The target was an HTH asnC-type domain-containing protein.

Target sequence: MDDFDREILNIIQFDSRVSTEEIGHQIGLSASACQRRIKKLKDWGIIKKEVAIIDRDKLEGFTTLIVDVCLEKGGEKALDDFIERLNQEKRVQQFYYTAGEVDFVLIIVVKNMNEFDKLSRRLLMSNSNVKKFHSKVVIQSNKVGLEVAV

Starting minibinder sequence: SITIRELMKEVMSSAQKIAYEIYLKTGGKYSFEELFEQGLVFAREEVFNRYKDEEIQKLAEKIIKELRDNSEKGIKILKKVLKTGEVSLDFLEN

Here is the predicted structure of the unmutated complex.
Amino acid sequence: MDDFDREILNIIQFDSRVSTEEIGHQIGLSASACQRRIKKLKDWGIIKKEVAIIDRDKLEGFTTLIVDVCLEKGGEKALDDFIERLNQEKRVQQFYYTAGEVDFVLIIVVKNMNEFDKLSRRLLMSNSNVKKFHSKVVIQSNKVGLEVAV
Amino acid sequence: SITIRELMKEVMSSAQKIAYEIYLKTGGKYSFEELFEQGLVFAREEVFNRYKDEEIQKLAEKIIKELRDNSEKGIKILKKVLKTGEVSLDFLEN
């Protein structure tokens, strides 16, 4: 991956609808060169997928919670089972296995607290490997993004 | 070894304190019904974290169900709590 590929990624992470003509004009390549590079980045799996970003504030309300989870010292199977369960739960928007004071950080998006209550009981309270968890209601989402500067 | 009355006091106190904090930070974004439910959900989380005894957790579930089944009374009390910032145990006087 070279500097042209990095420039392409820095453009399309913010707007993937920018034409290859415009990208080429910005970075000094032909449209066909940009197109070939983008295809290669997709084939390599560097560009993993393309999605629409929805402004949830313009829809019916959602509640976001950030949940810290501490596990008991369990075996590798218990950890893998927990990760698989989290992967399957659509209301867990993101989760991270972390080093430090907590083992996992979950980003949970639900319609209301009743839905969170049912979810937390099913995923966390019923799991004997969960030692404790601490939920934080997100009051304001000031900057939320997936882009990385390359 | 916690009594049902002591646990009910913990659940109610925790729920009201949490609801009050959310109310102050959000300036009325949530209805009183939503604040009541938020308080109960976080109070249950506190019981789970503090007590690992399965019987205590089952007792907390029963307490929270009772508070939900009497939500109109609980919300009336919560409105007083939100005005004063002081926990109320009036529900326990039944």

All structures and binding outcomes described here were computed, and none was confirmed by experiment.

## Variant 1: T26S

T26S had a higher predicted affinity for the target than the starting design, which served as the first baseline. In the binder's first helix, Thr26 had rested against target Ile139, whereas serine, smaller by a methyl group, only grazed it. The lighter contact did not by itself explain the gain, although a smaller side chain may have fitted more easily. T26S was carried forward.

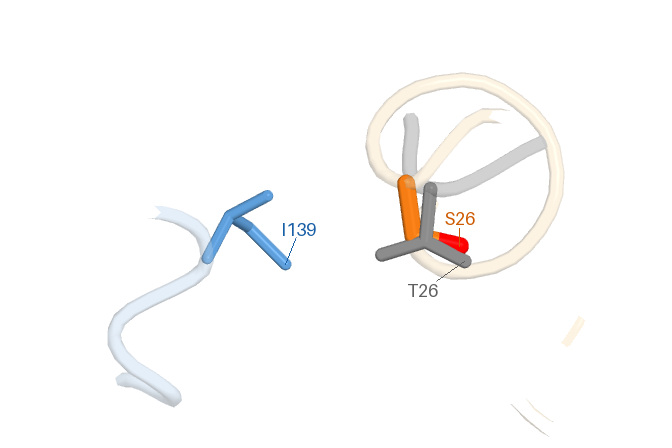
T26S beside target Ile139, with the old side chain in gray, the new one in orange and the target in blue. Dashes in these pictures mark polar contacts in a single prediction; the discussion ignores those that don't recur across predictions.

## Variant 2: R44K

The R44K binder was predicted to be on par with the baseline. Arg44, in the binder's second helix, formed a salt bridge with target Asp117 and lay against target Met125 and the similarly charged Arg121. Lysine stayed near Arg121 without packing against it, and kept the bridge and the Met125 contact. Either long, positive side chain apparently served, and the baseline was unchanged.

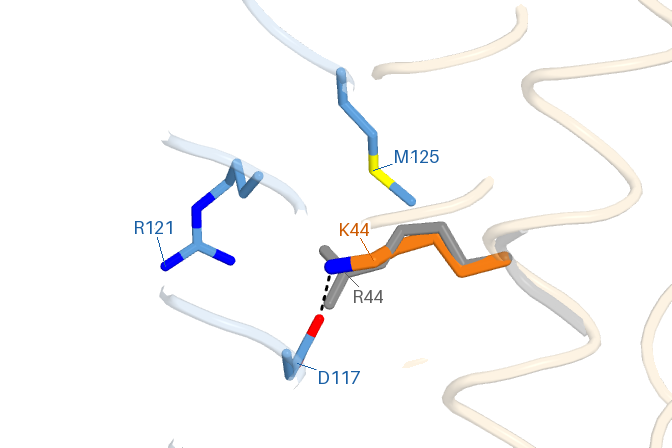
R44K with target Asp117, Arg121 and Met125.

## Variant 3: R44D

R44D brought a large expected loss in affinity. The variant could not be placed reliably on the target, so its contacts were unknown. Aspartate presumably set a negative charge opposite target Asp117, where the binder had offered a positive one, and was probably too short to reach target Met125. The binder retained Arg44.

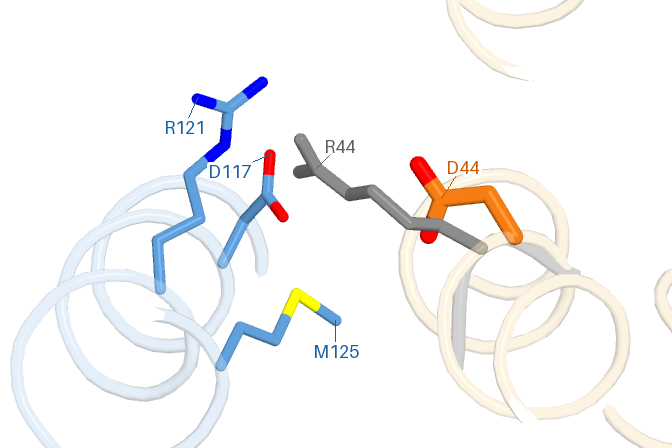
R44D laid onto the earlier design's pose, with target Asp117, Arg121 and Met125.

## Variant 4: Y30M

When Y30M was introduced, the modelled complex was weaker. Tyr30, in the loop after the binder's first helix, had brushed target Val137 and Val138, while methionine found no lasting contact. A rigid aromatic ring may have suited this nonpolar patch, or supported the loop, better than a flexible chain. The mutation was dropped.

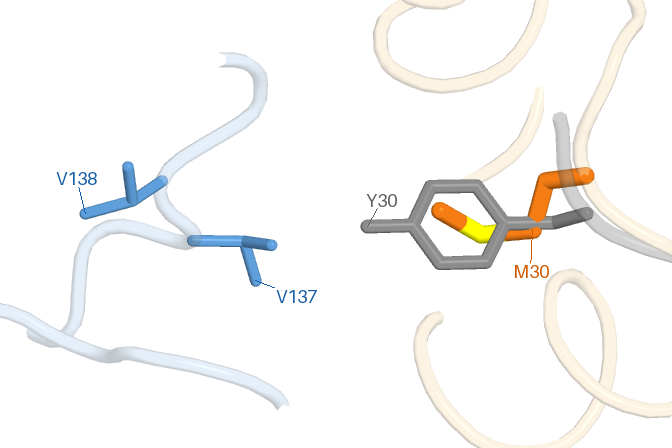
Y30M near target Val137 and Val138.

## Variant 5: V41M

The predicted binding of V41M was judged worse than that of the baseline. Val41, in the binder's second helix, sat against target Met113, Phe116 and Asp117, and methionine no longer touched Asp117. Although binder Arg44 gained a hydrogen bond to target Ser120, binder Phe42 parted from target Met113 and binder Arg68 lost its salt bridge to Asp117. The longer side chain seemed to unsettle its neighbours, and valine was kept.

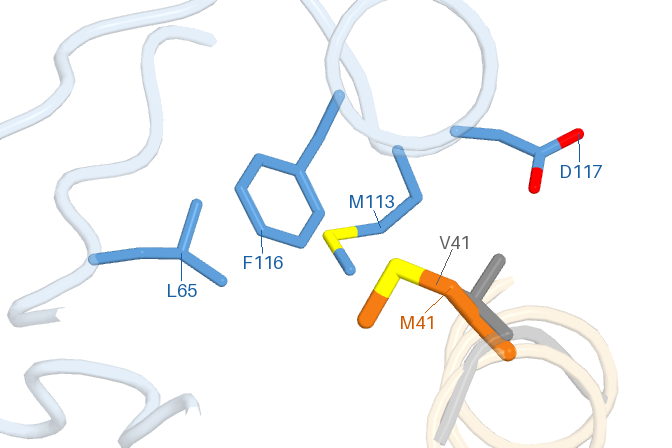
V41M among target Leu65, Met113, Phe116 and Asp117.

## Variant 6: F42T

For F42T, computed affinity was lower than for the baseline. From the binder's second helix, Phe42 had covered a largely hydrophobic surface formed by target Leu65, Met113, Ser135 and Val137. Threonine made no persistent contact, probably because it was too small to span the gap. A new contact between binder Ile22 and target Val137 did not make up the difference, and Phe42 stayed.

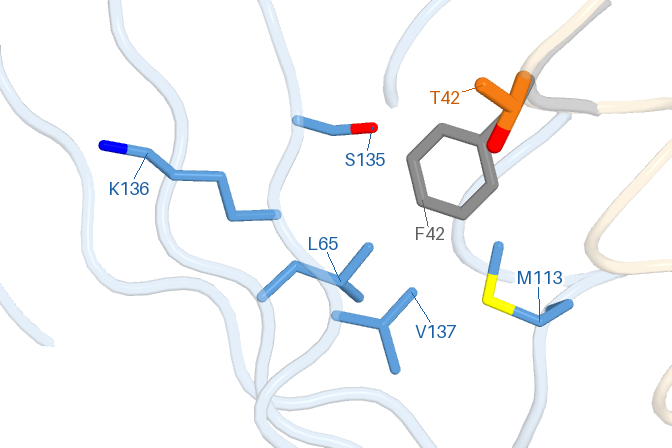
F42T with target Leu65, Met113, Ser135, Lys136 and Val137.

## Variant 7: N49I

The N49I binder was predicted to hold the target far more loosely. Asn49, in the binder's second helix, had leaned on target Lys132 and hydrogen-bonded to the backbone of target Phe133. No dependable arrangement of the complex emerged with isoleucine. Its branched hydrocarbon side chain could reproduce neither the shape nor the hydrogen bonding of asparagine, a plausible cause of the loss. It was not adopted.

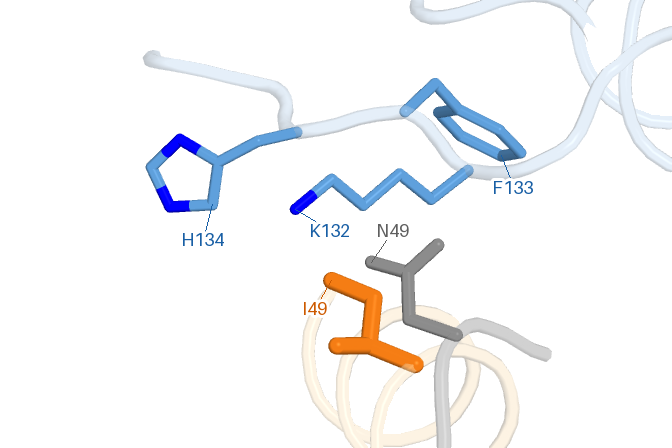
N49I beside target Lys132, Phe133 and His134.

## Variant 8: F48Y/N49Q

With F48Y/N49Q in the binder's second helix, the computed complex was much weaker. Binder Phe48 had contacted target Met125, Val130 and Phe133, but tyrosine retained only Met125. Binder Gln49 preserved the backbone hydrogen bond to Phe133 while losing the contact with target Lys132. A hydroxyl in a hydrophobic site and an overlong amide were both possible causes, and their effects could not be separated. Neither mutation was kept.

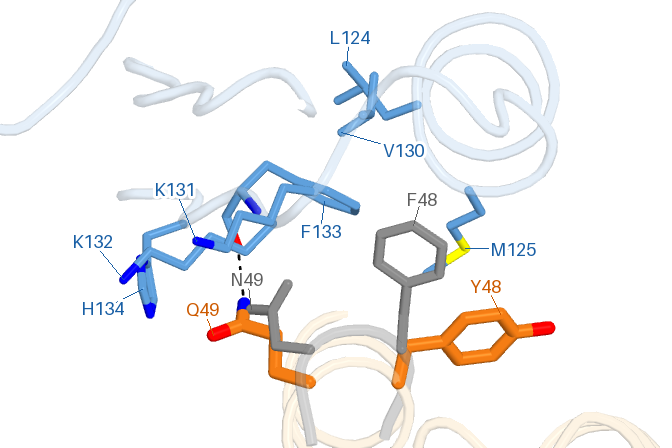
F48Y/N49Q with target residues including Met125, Val130, Lys132 and Phe133.

## Variant 9: E45L/K52W

Against the baseline, E45L/K52W was judged far worse in predicted binding. Glu45, in the binder's second helix, had lain along target Phe133, His134 and Ser135, hydrogen-bonding to the serine's backbone and side chain. Leucine offered only nonpolar contact with target Met125 and Phe133. In the following binder loop, Trp52 touched target Lys131 but lacked lysine's hydrogen bond to its backbone. Binder Arg44 also lost its bridge to target Asp117 and its packing against target Arg121.

Trading polar bonds for hydrophobic contact probably did the damage, though neither mutation could be blamed alone. Both were discarded.

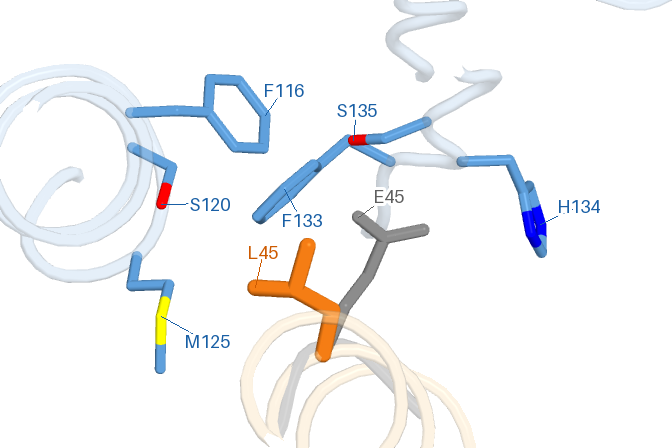
E45L with target Phe116, Ser120, Met125, Phe133, His134 and Ser135.

## Variant 10: E37R

The predicted affinity of E37R was similar to that of the baseline. Glu37, in the binder's second helix, sat close to the likewise negative Asp117 of the target. Reversing the charge removed that potential repulsion, but arginine settled on no target partner. The charge at this position appeared to matter little, and Glu37 remained.

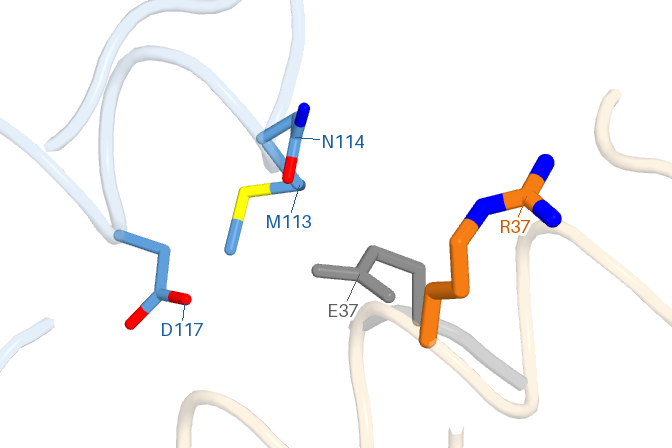
E37R near target Met113, Asn114 and Asp117.

## Variant 11: Y30F

The Y30F binder was expected to bind more tightly than the baseline. Where tyrosine had only skimmed target Val137 and Val138, phenylalanine packed against Val137, and its neighbour in the binder loop, Lys29, gained a hydrogen bond to the backbone of target Ile139. Together with Y30M, this suggested that the ring was useful and sat better without its polar hydroxyl. Y30F joined T26S in the baseline.

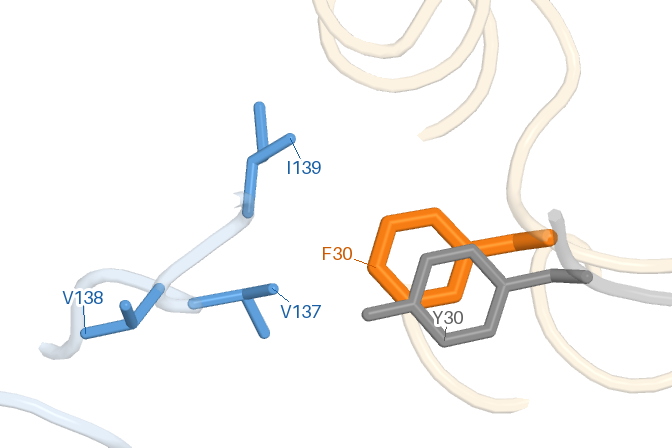
Y30F beside target Val137, Val138 and Ile139.

## Variant 12: N49W

Introducing N49W made the modelled complex far weaker. Tryptophan kept asparagine's contact with target Lys132 and its hydrogen bond to the backbone of target Phe133, and also packed against Phe133. However, binder Phe48 lost its own contact with Phe133, and binder Phe30 left target Val137. The bulky indole seemed to preserve the hydrogen bond at the expense of the surrounding fit. Asn49 was retained.

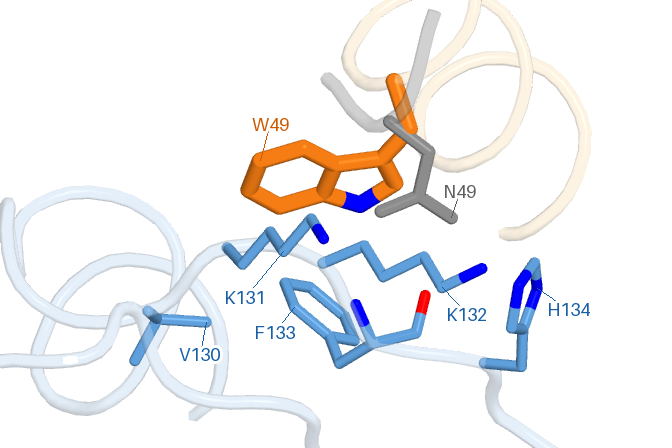
N49W along the target stretch from Val130 to His134.

## Variant 13: R68D

R68D amounted to a predicted loss in affinity. Arg68 had reached from the binder's third helix to form a salt bridge with target Asp117, despite the nearby positive charge of target Arg121. The short, negative aspartate engaged neither. Farther away, binder Lys25 and Lys29 lost hold of target Ile139, and binder Phe30 of target Val137. The missing bridge was the most direct explanation, and Arg68 was kept.

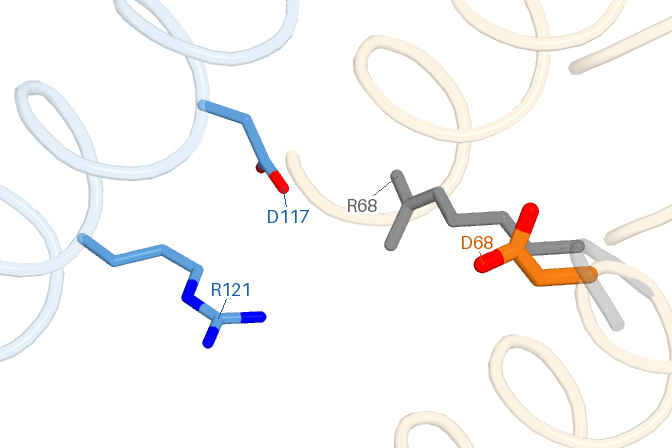
R68D with target Asp117 and Arg121.

## Variant 14: K29A/Q38F

When K29A/Q38F was introduced, the predicted strength of the complex was about the same. In the binder loop, Ala29 gave up the hydrogen bond to the backbone of target Ile139. In the second helix, binder Phe38 extended glutamine's contact with target Met113 to target Thr63 and Val137. Binder Phe30 meanwhile lost Val137, and binder Glu37 no longer lay near target Asp117. Gains and losses may have cancelled, but neither mutation was tested alone, and neither was carried forward.

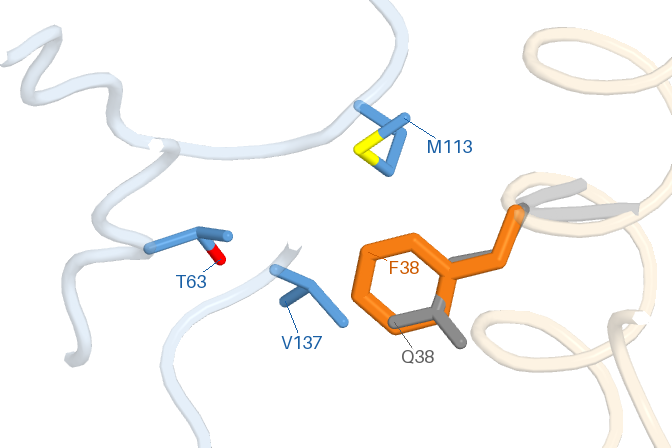
Q38F with target Thr63, Met113 and Val137.

## Variant 15: E45D

The computed binding of E45D was judged worse than that of the baseline. Aspartate still touched target Phe133 and hydrogen-bonded to the side chain of target Ser135, but lost the bond to that residue's backbone and the contact with target His134. Binder Arg44 shifted its packing from target Arg121 to Asp117, and binder Phe30 came off target Val137. Since the charge was unchanged, glutamate's extra reach probably mattered, and Glu45 stayed.

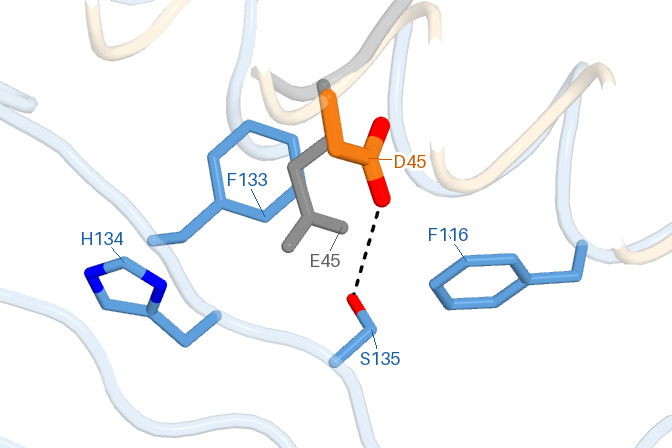
E45D beside target Phe116, Phe133, His134 and Ser135.

## Variant 16: E37Y

E37Y had a lower predicted affinity than the baseline. Tyrosine kept glutamate's contact with target Met113, lay against target Asn114, and hydrogen-bonded to both Asn114 and target Asp117. These local contacts did not explain the decline. The cost may have fallen elsewhere, as binder Lys25 and Lys29 disengaged from target Ile139 and binder Phe30 from target Val137. The mutation was set aside.

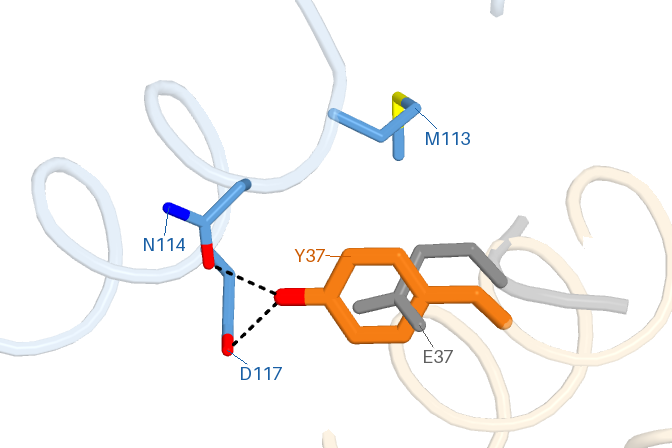
E37Y with target Met113, Asn114 and Asp117.

## Variant 17: R44K/I64M

The R44K/I64M binder was predicted to be tighter than the baseline. Binder Lys44 kept the salt bridge to target Asp117 and the contact with target Met125, but gave up arginine's hydrogen bond to target Ser120 and its packing against target Arg121. In the binder's third helix, Met64 just reached Asp117, where isoleucine had made no consistent contact. Binder Phe30 moved from target Val137 to Ile139, while binder Lys52 and Glu61 gained packing against target Lys131 and Arg121, respectively.

R44K alone had been neutral on an earlier baseline, which pointed to Met64 or the combination, though I64M was never tested separately. Both mutations entered the baseline.

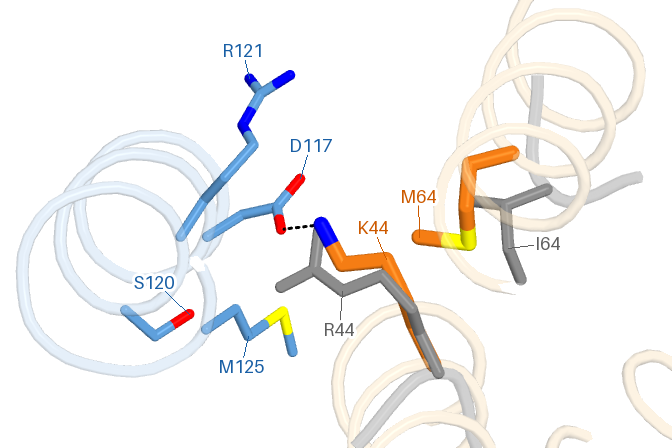
R44K/I64M with target Asp117, Ser120, Arg121 and Met125.

## Variant 18: S26F

S26F gave a large computed loss in affinity. In this baseline binder Ser26 rested against target Ile139, and phenylalanine did so too. However, binder Ile22 lost target Val137, binder Lys29 lost its hydrogen bond to the Ile139 backbone, and binder Lys52 stopped packing against target Lys131. The large ring probably wedged the surfaces apart, consistent with the earlier preference for serine over threonine. Ser26 was retained.

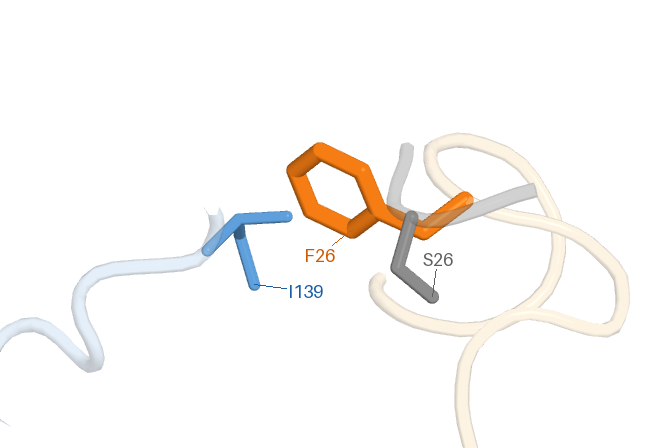
S26F beside target Ile139.

## The final design and the target's preferences

The best design carried T26S/Y30F/R44K/I64M. Its predicted binding was far better than that of the starting design, and its interface was modelled with confidence.

Final sequence: SITIRELMKEVMSSAQKIAYEIYLKSGGKFSFEELFEQGLVFAKEEVFNRYKDEEIQKLAEKIMKELRDNSEKGIKILKKVLKTGEVSLDFLEN

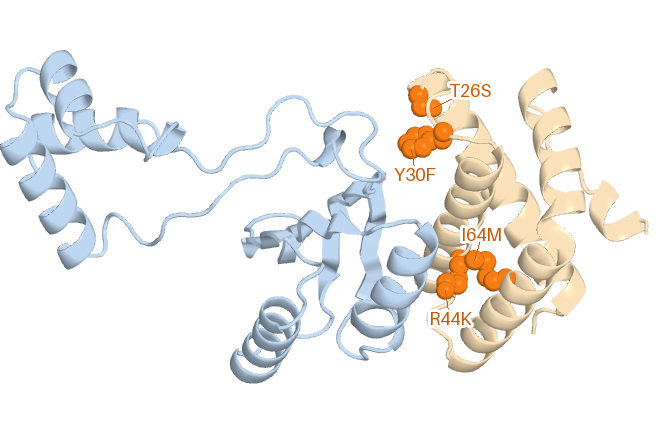
The whole final complex, with the target in pale blue, the binder in pale orange and the side chains that differ from the start as orange spheres.

The predictions favored an interface carried by the binder's second helix. Its hydrophobic face used a compact Val41 against target Met113 and Phe116, an aromatic Phe42 against target Leu65, Met113 and Val137, and Phe48 against target Met125, Val130 and Phe133. Alongside these, polar side chains of suitable length bonded to the backbone of a target strand: binder Glu45 to Ser135, Asn49 to Phe133 and, from the next loop, Lys52 to Lys131. The evidence for binder Phe48 and Lys52 came only from their contacts and from paired mutations.

Target Asp117 was best met by long, positive side chains, with lysine or arginine at binder position 44 and arginine at 68, and methionine at 64 was favored in company with Lys44. Binder Glu61 paired with target Arg121. Near target Ile139, the preference was for a small residue at binder position 26 and phenylalanine at 30.

The predictions disfavored aspartate at binder positions 44 and 68, shorter side chains at 42 and 45, added bulk at 26 and 41, tyrosine at 37, methionine at 30, and every tested replacement of Asn49. Above all, they favored side chains sized to make their own contacts while leaving the rest of the interface seated.